A minibinder against Immunity protein 26

The starting design is a helical minibinder of 76 residues, and its target is Immunity protein 26, or possibly one domain of it.

Target sequence: MHTTNYYNTFIEVSEDCPVFESEIPQQKGDNKSVALLQFEMISHNPYKYTSDEVLFNIYVLRNNLSPNQKEKEKFFSKGQACLRASPLGKRYGWGIHFDENGRMALYNLDSPEYQKLKGDISLTHLKAMRNKRR

Starting binder sequence: NEYREFLSQPHSDAEMRAVLRQAFEEFMRDPDSFSREELELFAAVAERIARLARSPPLADLAERFIRMLERQRAEQ

This is the structural model for those sequences.
């Protein structure tokens, strides 16, 4: 079974993140985007959920499924895109910190807390995937 | 030009942040619309701010903009 979890890791915004300051993803239609769902679940619940828990919850919600072990095993029977690929860090300017238990919180890119985590040499450091395709 | 005026005198972190935001947002609206000289001026502003900023987040923003400008200039 695959996992998307990170541990003791800080994911910085992408090299080409297009925003000057962090932005909350906006709902532009009747349904919330994956980015907005991720933002709400993580930002409202700092250090409560792992990456696997967030991704599975959103999968269940968007597909109107009952969350059960069989659906979880099906979902994780394939590799799932990790949060390095999330628009939160790629486009909206949010750093993602994963604690020793893989539970995460979001940090505004121009906050002192972001800078403290970026400078913390005890963490694994990654950047969100680049947007640039040209 | 306001960017050349910016470069000619010292500024507070708040002033540097405002200028950096303006340059960044102008660039992001249409990155391909700028001449080499205009990109060099944006870079000079960002480099000055990265060097002089007392706030680490401001220095980081300037550094990210520098890298974006370097990539744009390399494509020309």
């Amino acid at each position: 079974m695959h996992t998307t979890n990170y541990y003791n890791t800080f994911i910085e915004v992408s090299e080409d993140c297009p925003v000057f300051e962090s932005e909350i993803p906006q709902q532009k239609g009747d349904n919330k985007s994956v980015a907005l769902l991720q933002f709400e679940m993580i930002s409202h619940n700092p250090y409560k959920y792992t990456s696997d828990e967030v991704l599975f919850n959103i999968y269940v919600l968007r597909n109107n499924l009952s969350p059960n072990q069989k659906e979880k095993e099906k979902f994780f029977s394939k590799g799932q895109a990790c949060l390095r690929a999330s628009p939160l860090g790629k486009r909206y300017g949010w750093g993602i910190h994963f604690d020793e238990n893989g539970r995460m919180a979001l940090y505004n890119l121009d906050s002192p807390e972001y800078q403290k985590l970026k400078g913390d040499i005890s963490l694994t450091h990654l950047k969100a995937m680049r947007n640039k395709r040209r | 030009n306001e960017y050349r005026e910016f470069l000619s005198q010292p500024h507070s972190d708040a002033e540097m942040r405002a200028v950096l935001r303006q340059a960044f947002e102008e660039f992001m609206r249409d990155p391909d619309s700028f001449s080499r000289e205009e990109l060099e001026l944006f870079a000079a502003v960002a480099e000055r701010i990265a060097r002089l900023a007392r706030s680490p987040p401001l220095a980081d923003l300037a550094e990210r903009f520098i890298r974006m400008l370097e990539r744009q200039r390399a494509e020309q």

All structures and binding outcomes here come from computer prediction, and none is measured in the laboratory.

The binder lays its second and fourth helices against a surface made mostly of loops. Binder residues R17, L20, R21, F24 and L61 surround the target's F20, while F24 and M28 touch the target's P18. Binder R17 forms salt bridges with the target's E21 and D110, and R21 also pairs with E21. From the fourth helix, R64 hydrogen bonds to the target's backbone at C17 and V19, and D60 meets the target's Q115 and K118. Each candidate below is made from the running best, initially this design, and all mutations are in the binder.

1. Is the R21T, D32E candidate predicted to bind more strongly than the running best? No, far more weakly, and it has no reliable placement on the target. Binder R21 lies against the target's F20 and pairs with E21, while loop residue D32 pairs with the target's R134. Glutamate keeps the charge at 32, but threonine is short and neutral, making position 21 the likelier culprit.

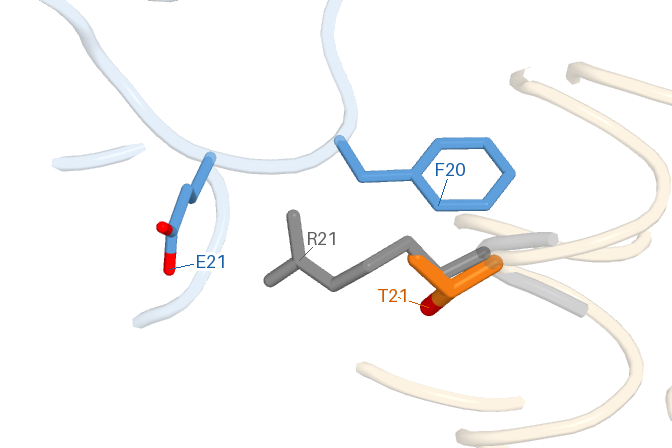
R21T beside the target's F20 and E21, with the old side chain gray, the new one orange and target residues blue. The close-ups each come from a single predicted structure, whose polar contacts are dashed; only those that persist from model to model count as bonds in the text.

2. Are K21 and A60, from the mutations R21K and D60A, a predicted improvement on the running best? Yes, an improvement, and both are carried forward. Lysine preserves the contact with the target's F20 and the salt bridge to E21. Alanine still touches the target's Q115 but gives up the hydrogen bond to it and the salt bridge to K118. Nearby, binder P57 trades the target's Q115 for P112. The contacts do not readily explain the gain, though they suggest that D60's polar links are dispensable.

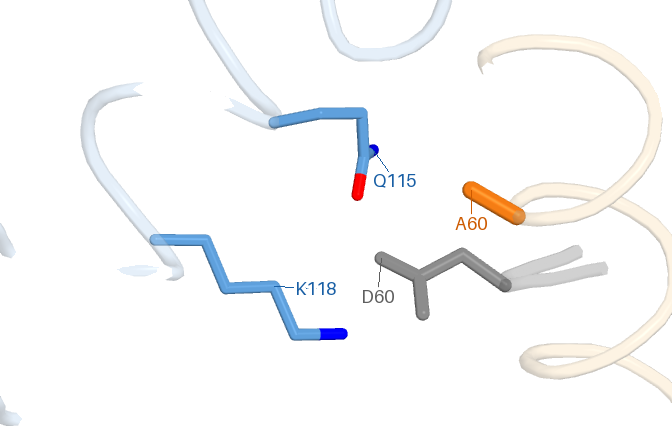
D60A with the target's Q115 and K118.

3. Do R17N and E75Y leave predicted binding unchanged? No, it falls sharply, and the binder's position becomes uncertain. Binder R17 rests on the target's F20 and bridges to both E21 and D110, whereas E75 has no lasting contact. Asparagine lacks arginine's reach and charge, which probably matters more than the tyrosine at 75.

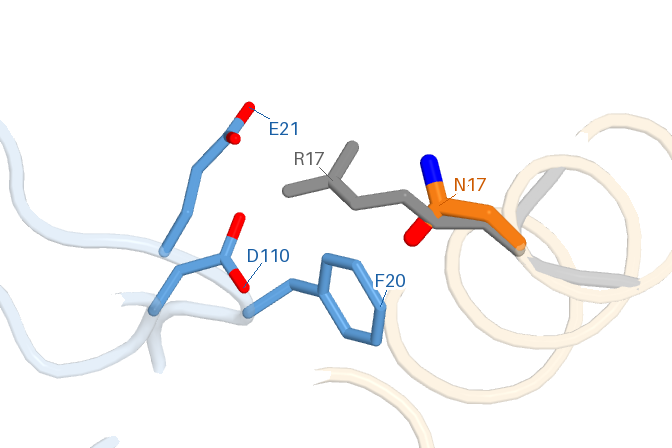
R17N, laid onto the earlier design's pose, with the target's F20, E21 and D110.

4. Is the M68V, R71M candidate expected to be a stronger binder than the running best? No, weaker. Binder M68 reaches the target's D16, but the shorter valine only grazes E15. In the running best, R71 pairs with the target's E15 while sitting near the like-charged R130; methionine keeps the contact with E15 without the charge. Binder E75 gains a salt bridge to the target's R134, and K21 loses its bridge to E21. Either mutation could be responsible.

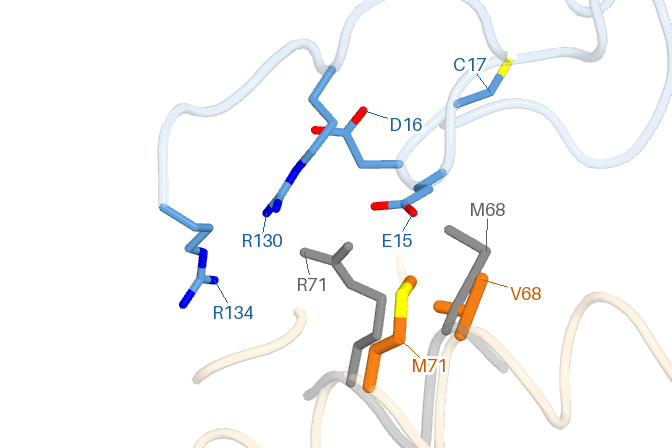
R71M and M68V with the target's E15, D16, C17, R130 and R134.

5. Would R17V with L61H improve on the running best? No, the prediction is a large step backward, with no dependable binding arrangement. Valine cannot make R17's salt bridges to the target's E21 and D110. Histidine puts a polar ring where leucine touches the target's F20 and D110. Both plausibly disturb the surroundings of F20.

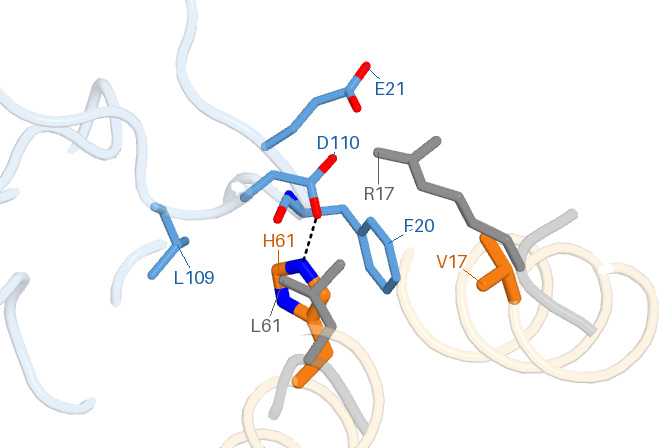
L61H and R17V with the target's F20, E21, L109 and D110.

6. Does computed binding stay the same with R17M and F24M? No, it drops steeply, and the complex has no clear geometry. Methionine offers much of R17's length but no charge for the target's E21 and D110. At 24, it replaces a flat ring that covers the target's P18, V19 and F20 with a flexible chain. The two effects cannot be separated here.

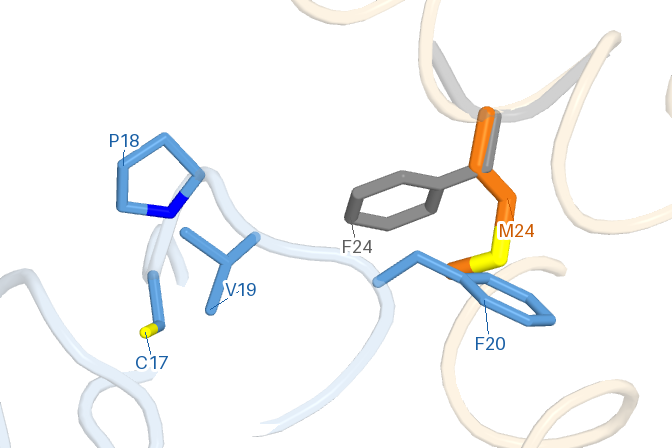
F24M, laid onto the earlier design's pose, with the target's C17, P18, V19 and F20.

7. Is the F24Y, R71Y candidate a stronger binder than the running best in the prediction? No, much weaker. Binder Y24 keeps its hold on the target's P18, V19 and F20 and adds a hydrogen bond to the backbone of C17. Y71 gives up the salt bridge to the target's E15 and touches R134, while binder M68 loses the target's D16. These changes hardly explain so large a fall, but an extra hydrogen bond evidently does not guarantee a better design.

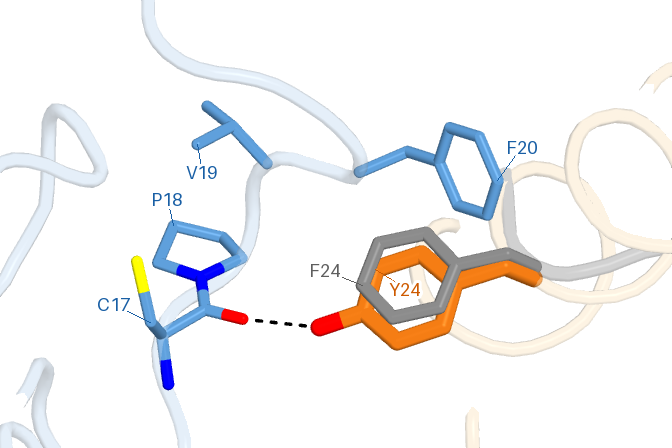
F24Y with the target's C17, P18, V19 and F20.

8. Are F24E and E25Y predicted to be an advance on the running best? No, a major setback, with no trustworthy fit to the target. Binder E25 only brushes the target's F20, so it has little contact to lose. Glutamate at 24, however, brings a negative charge to the nonpolar patch of the target's P18, V19 and F20, and is the more likely cause.

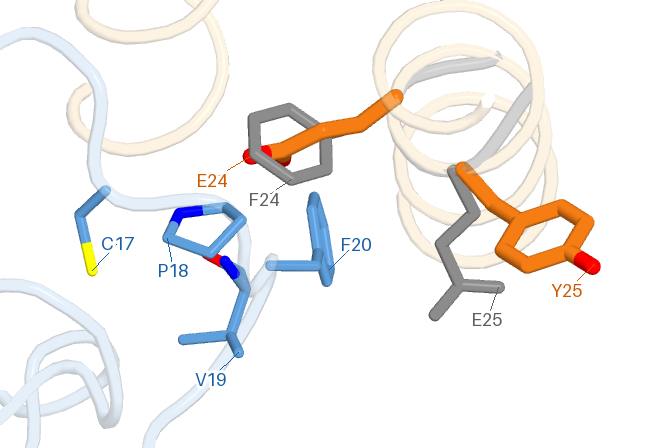
F24E and E25Y, laid onto the earlier design's pose, with the target's C17, P18, V19 and F20.

9. Do E25I and L61A leave modelled binding unchanged? Yes, about the same, and neither is kept. Isoleucine at 25 makes no lasting contact in place of glutamate's faint one with the target's F20. Alanine at 61 loses the target's D110 but still touches F20, suggesting that a small nonpolar residue can serve there.

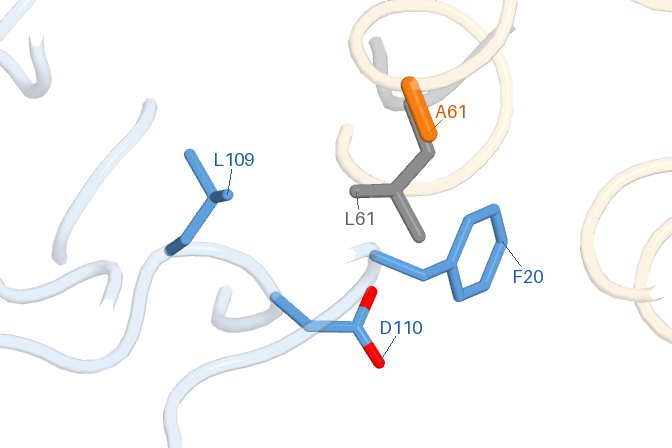
L61A with the target's F20, L109 and D110.

10. Is the L20M, K21V candidate predicted to bind more tightly than the running best? No, far less tightly, and it cannot be placed with confidence. Both original residues lean on the target's F20, and K21 also pairs with E21. Methionine remains hydrophobic, while valine, like threonine earlier, removes length and charge from position 21. That is the likelier problem, although L20M may contribute.

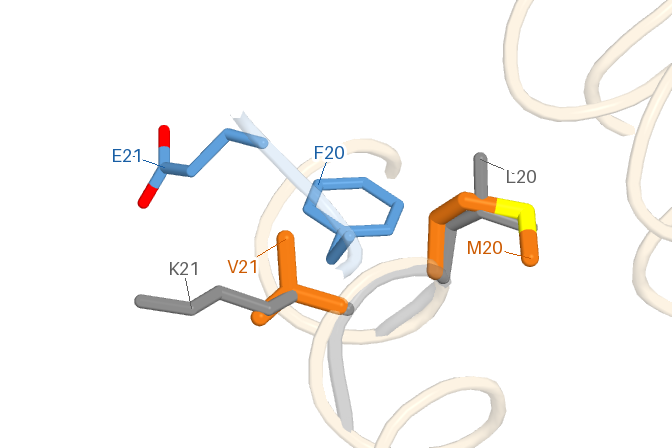
K21V and L20M, laid onto the earlier design's pose, with the target's F20 and E21.

11. Would L20N and F24I be an improvement on the running best? No, they are computed to be a big step backward, leaving the binder's position unresolved. Asparagine makes a nonpolar contact with the target's F20 polar. Isoleucine is hydrophobic, but its branched shape may not cover the target's P18, V19 and F20 as phenylalanine does.

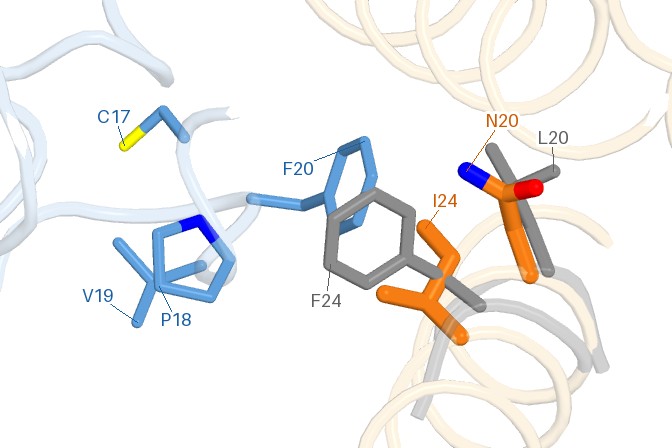
F24I and L20N with the target's C17, P18, V19 and F20.

12. Is predicted binding unaffected by R17G and E25D? No, it goes down greatly, and no reliable complex emerges. Glycine removes the side chain that reaches the target's F20, E21 and D110, and may loosen the helix. Aspartate merely shortens a residue that skims F20. With asparagine, valine and methionine at 17 also in poorly faring candidates, the arginine looks important.

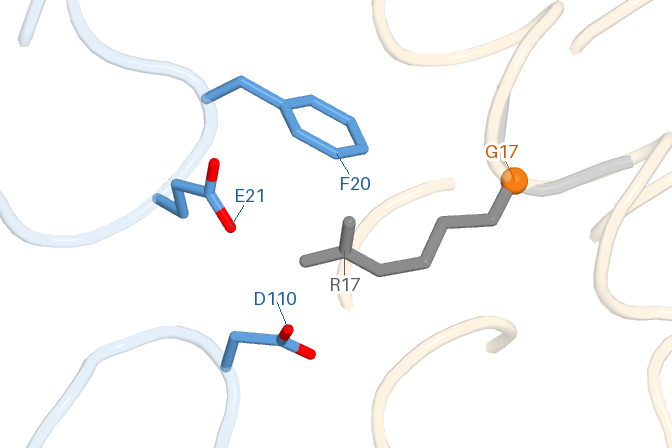
R17G, laid onto the earlier design's pose, with the target's F20, E21 and D110.

13. Is the F24Y, D32K candidate expected to bind more strongly than the running best? No, far more weakly, with no convincing placement. Binder D32 now makes only a glancing contact with the target's K132, which lysine might repel. Yet F24Y also fares badly with a different partner mutation, hinting that a hydroxyl is unwelcome where the ring meets the target's P18, V19 and F20.

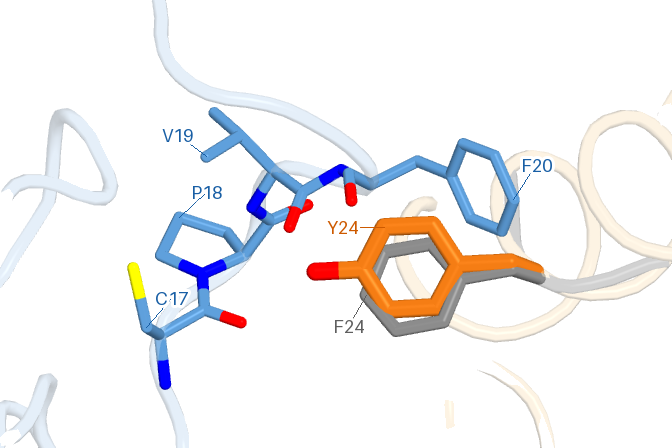
F24Y, laid onto the earlier design's pose, with the target's C17, P18, V19 and F20.

14. Do E47Q and R71T make a predicted improvement on the running best? No, they are roughly equal to it and are not kept. Position 47, on the third helix, has no persistent target contact either way. Threonine at 71 scarcely reaches the target's E15, losing the salt bridge but also removing a positive charge near the target's R130. These effects may cancel, which casts suspicion on M68V and F24Y in the earlier candidates that changed R71.

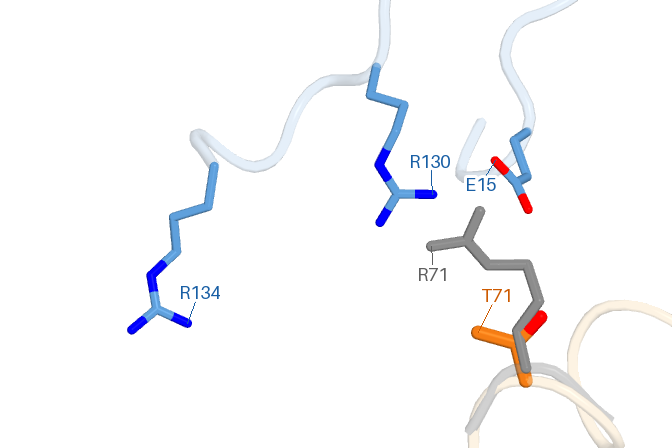
R71T with the target's E15, R130 and R134.

15. Do K21R and E25Y leave computed binding unchanged? No, it goes up, and both are carried forward. The restored arginine meets the target's F20 and E21 as lysine does. Where glutamate hardly reaches F20, tyrosine lies against the target's V19 and F20 and hydrogen bonds to the backbone of F20. These new contacts are the likely source of the gain, though the arginine may help. The result also points to F24E as the trouble in the earlier candidate containing E25Y.

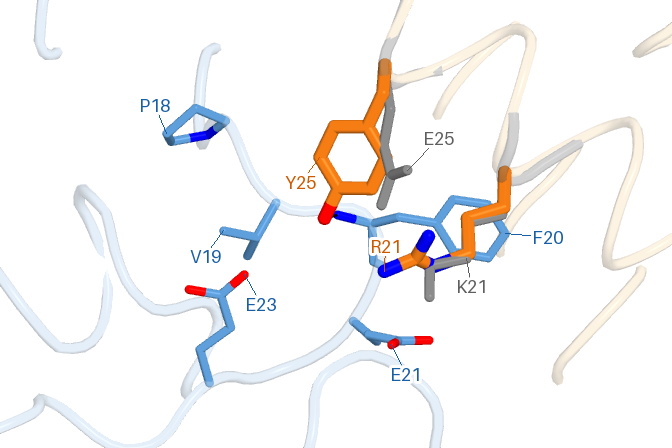
E25Y and K21R with the target's P18, V19, F20, E21 and E23.

16. Is the P57V, Q72N candidate a stronger predicted binder than the running best? Yes, stronger, and both mutations are kept. Binder P57 touches the target's S111 and P112; valine retains these and adds D110. Neither residue at 72 holds a steady contact, so the broader fit of valine is the more plausible explanation, although it is not tested alone.

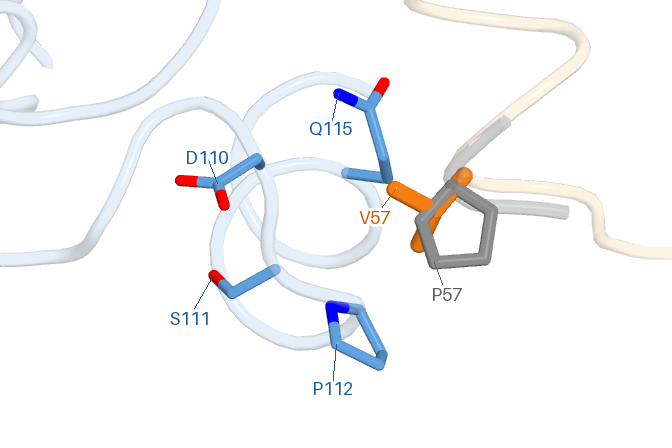
P57V with the target's D110, S111, P112 and Q115.

This last candidate is the best overall, with a confidently modelled interface and far better predicted binding than the start. It carries E25Y, P57V, D60A and Q72N, with position 21 back to arginine.

Final binder sequence: NEYREFLSQPHSDAEMRAVLRQAFYEFMRDPDSFSREELELFAAVAERIARLARSPVLAALAERFIRMLERNRAEQ

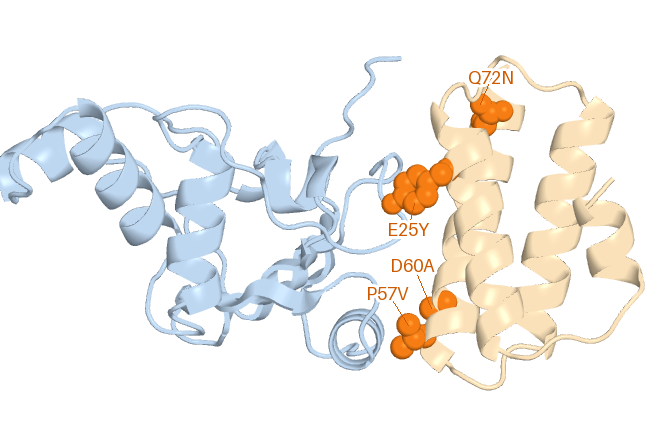
The whole final complex, with the target pale blue, the binder pale orange and the side chains that differ from the start as orange spheres.

What does this target want from a binder? The predictions favor close cover of its P18, V19 and F20, bordered by positive charge for its E21 and D110. Since mutations come in pairs, individual preferences remain inferences. On the binder, they point to arginine at 17, arginine or lysine at 21, leucine at 20, phenylalanine at 24 and tyrosine at 25. Along the fourth helix, they favor valine at 57, alanine at 60, a nonpolar residue at 61 and probably methionine at 68, while position 71 can do without its charge. Binder M28 and R64 keep their contacts with the target's loop in the final design, but are never varied. The changes to avoid are removing the positive charge at 17 or 21 and replacing F24, even with tyrosine, because every candidate that does so is predicted to bind far more weakly.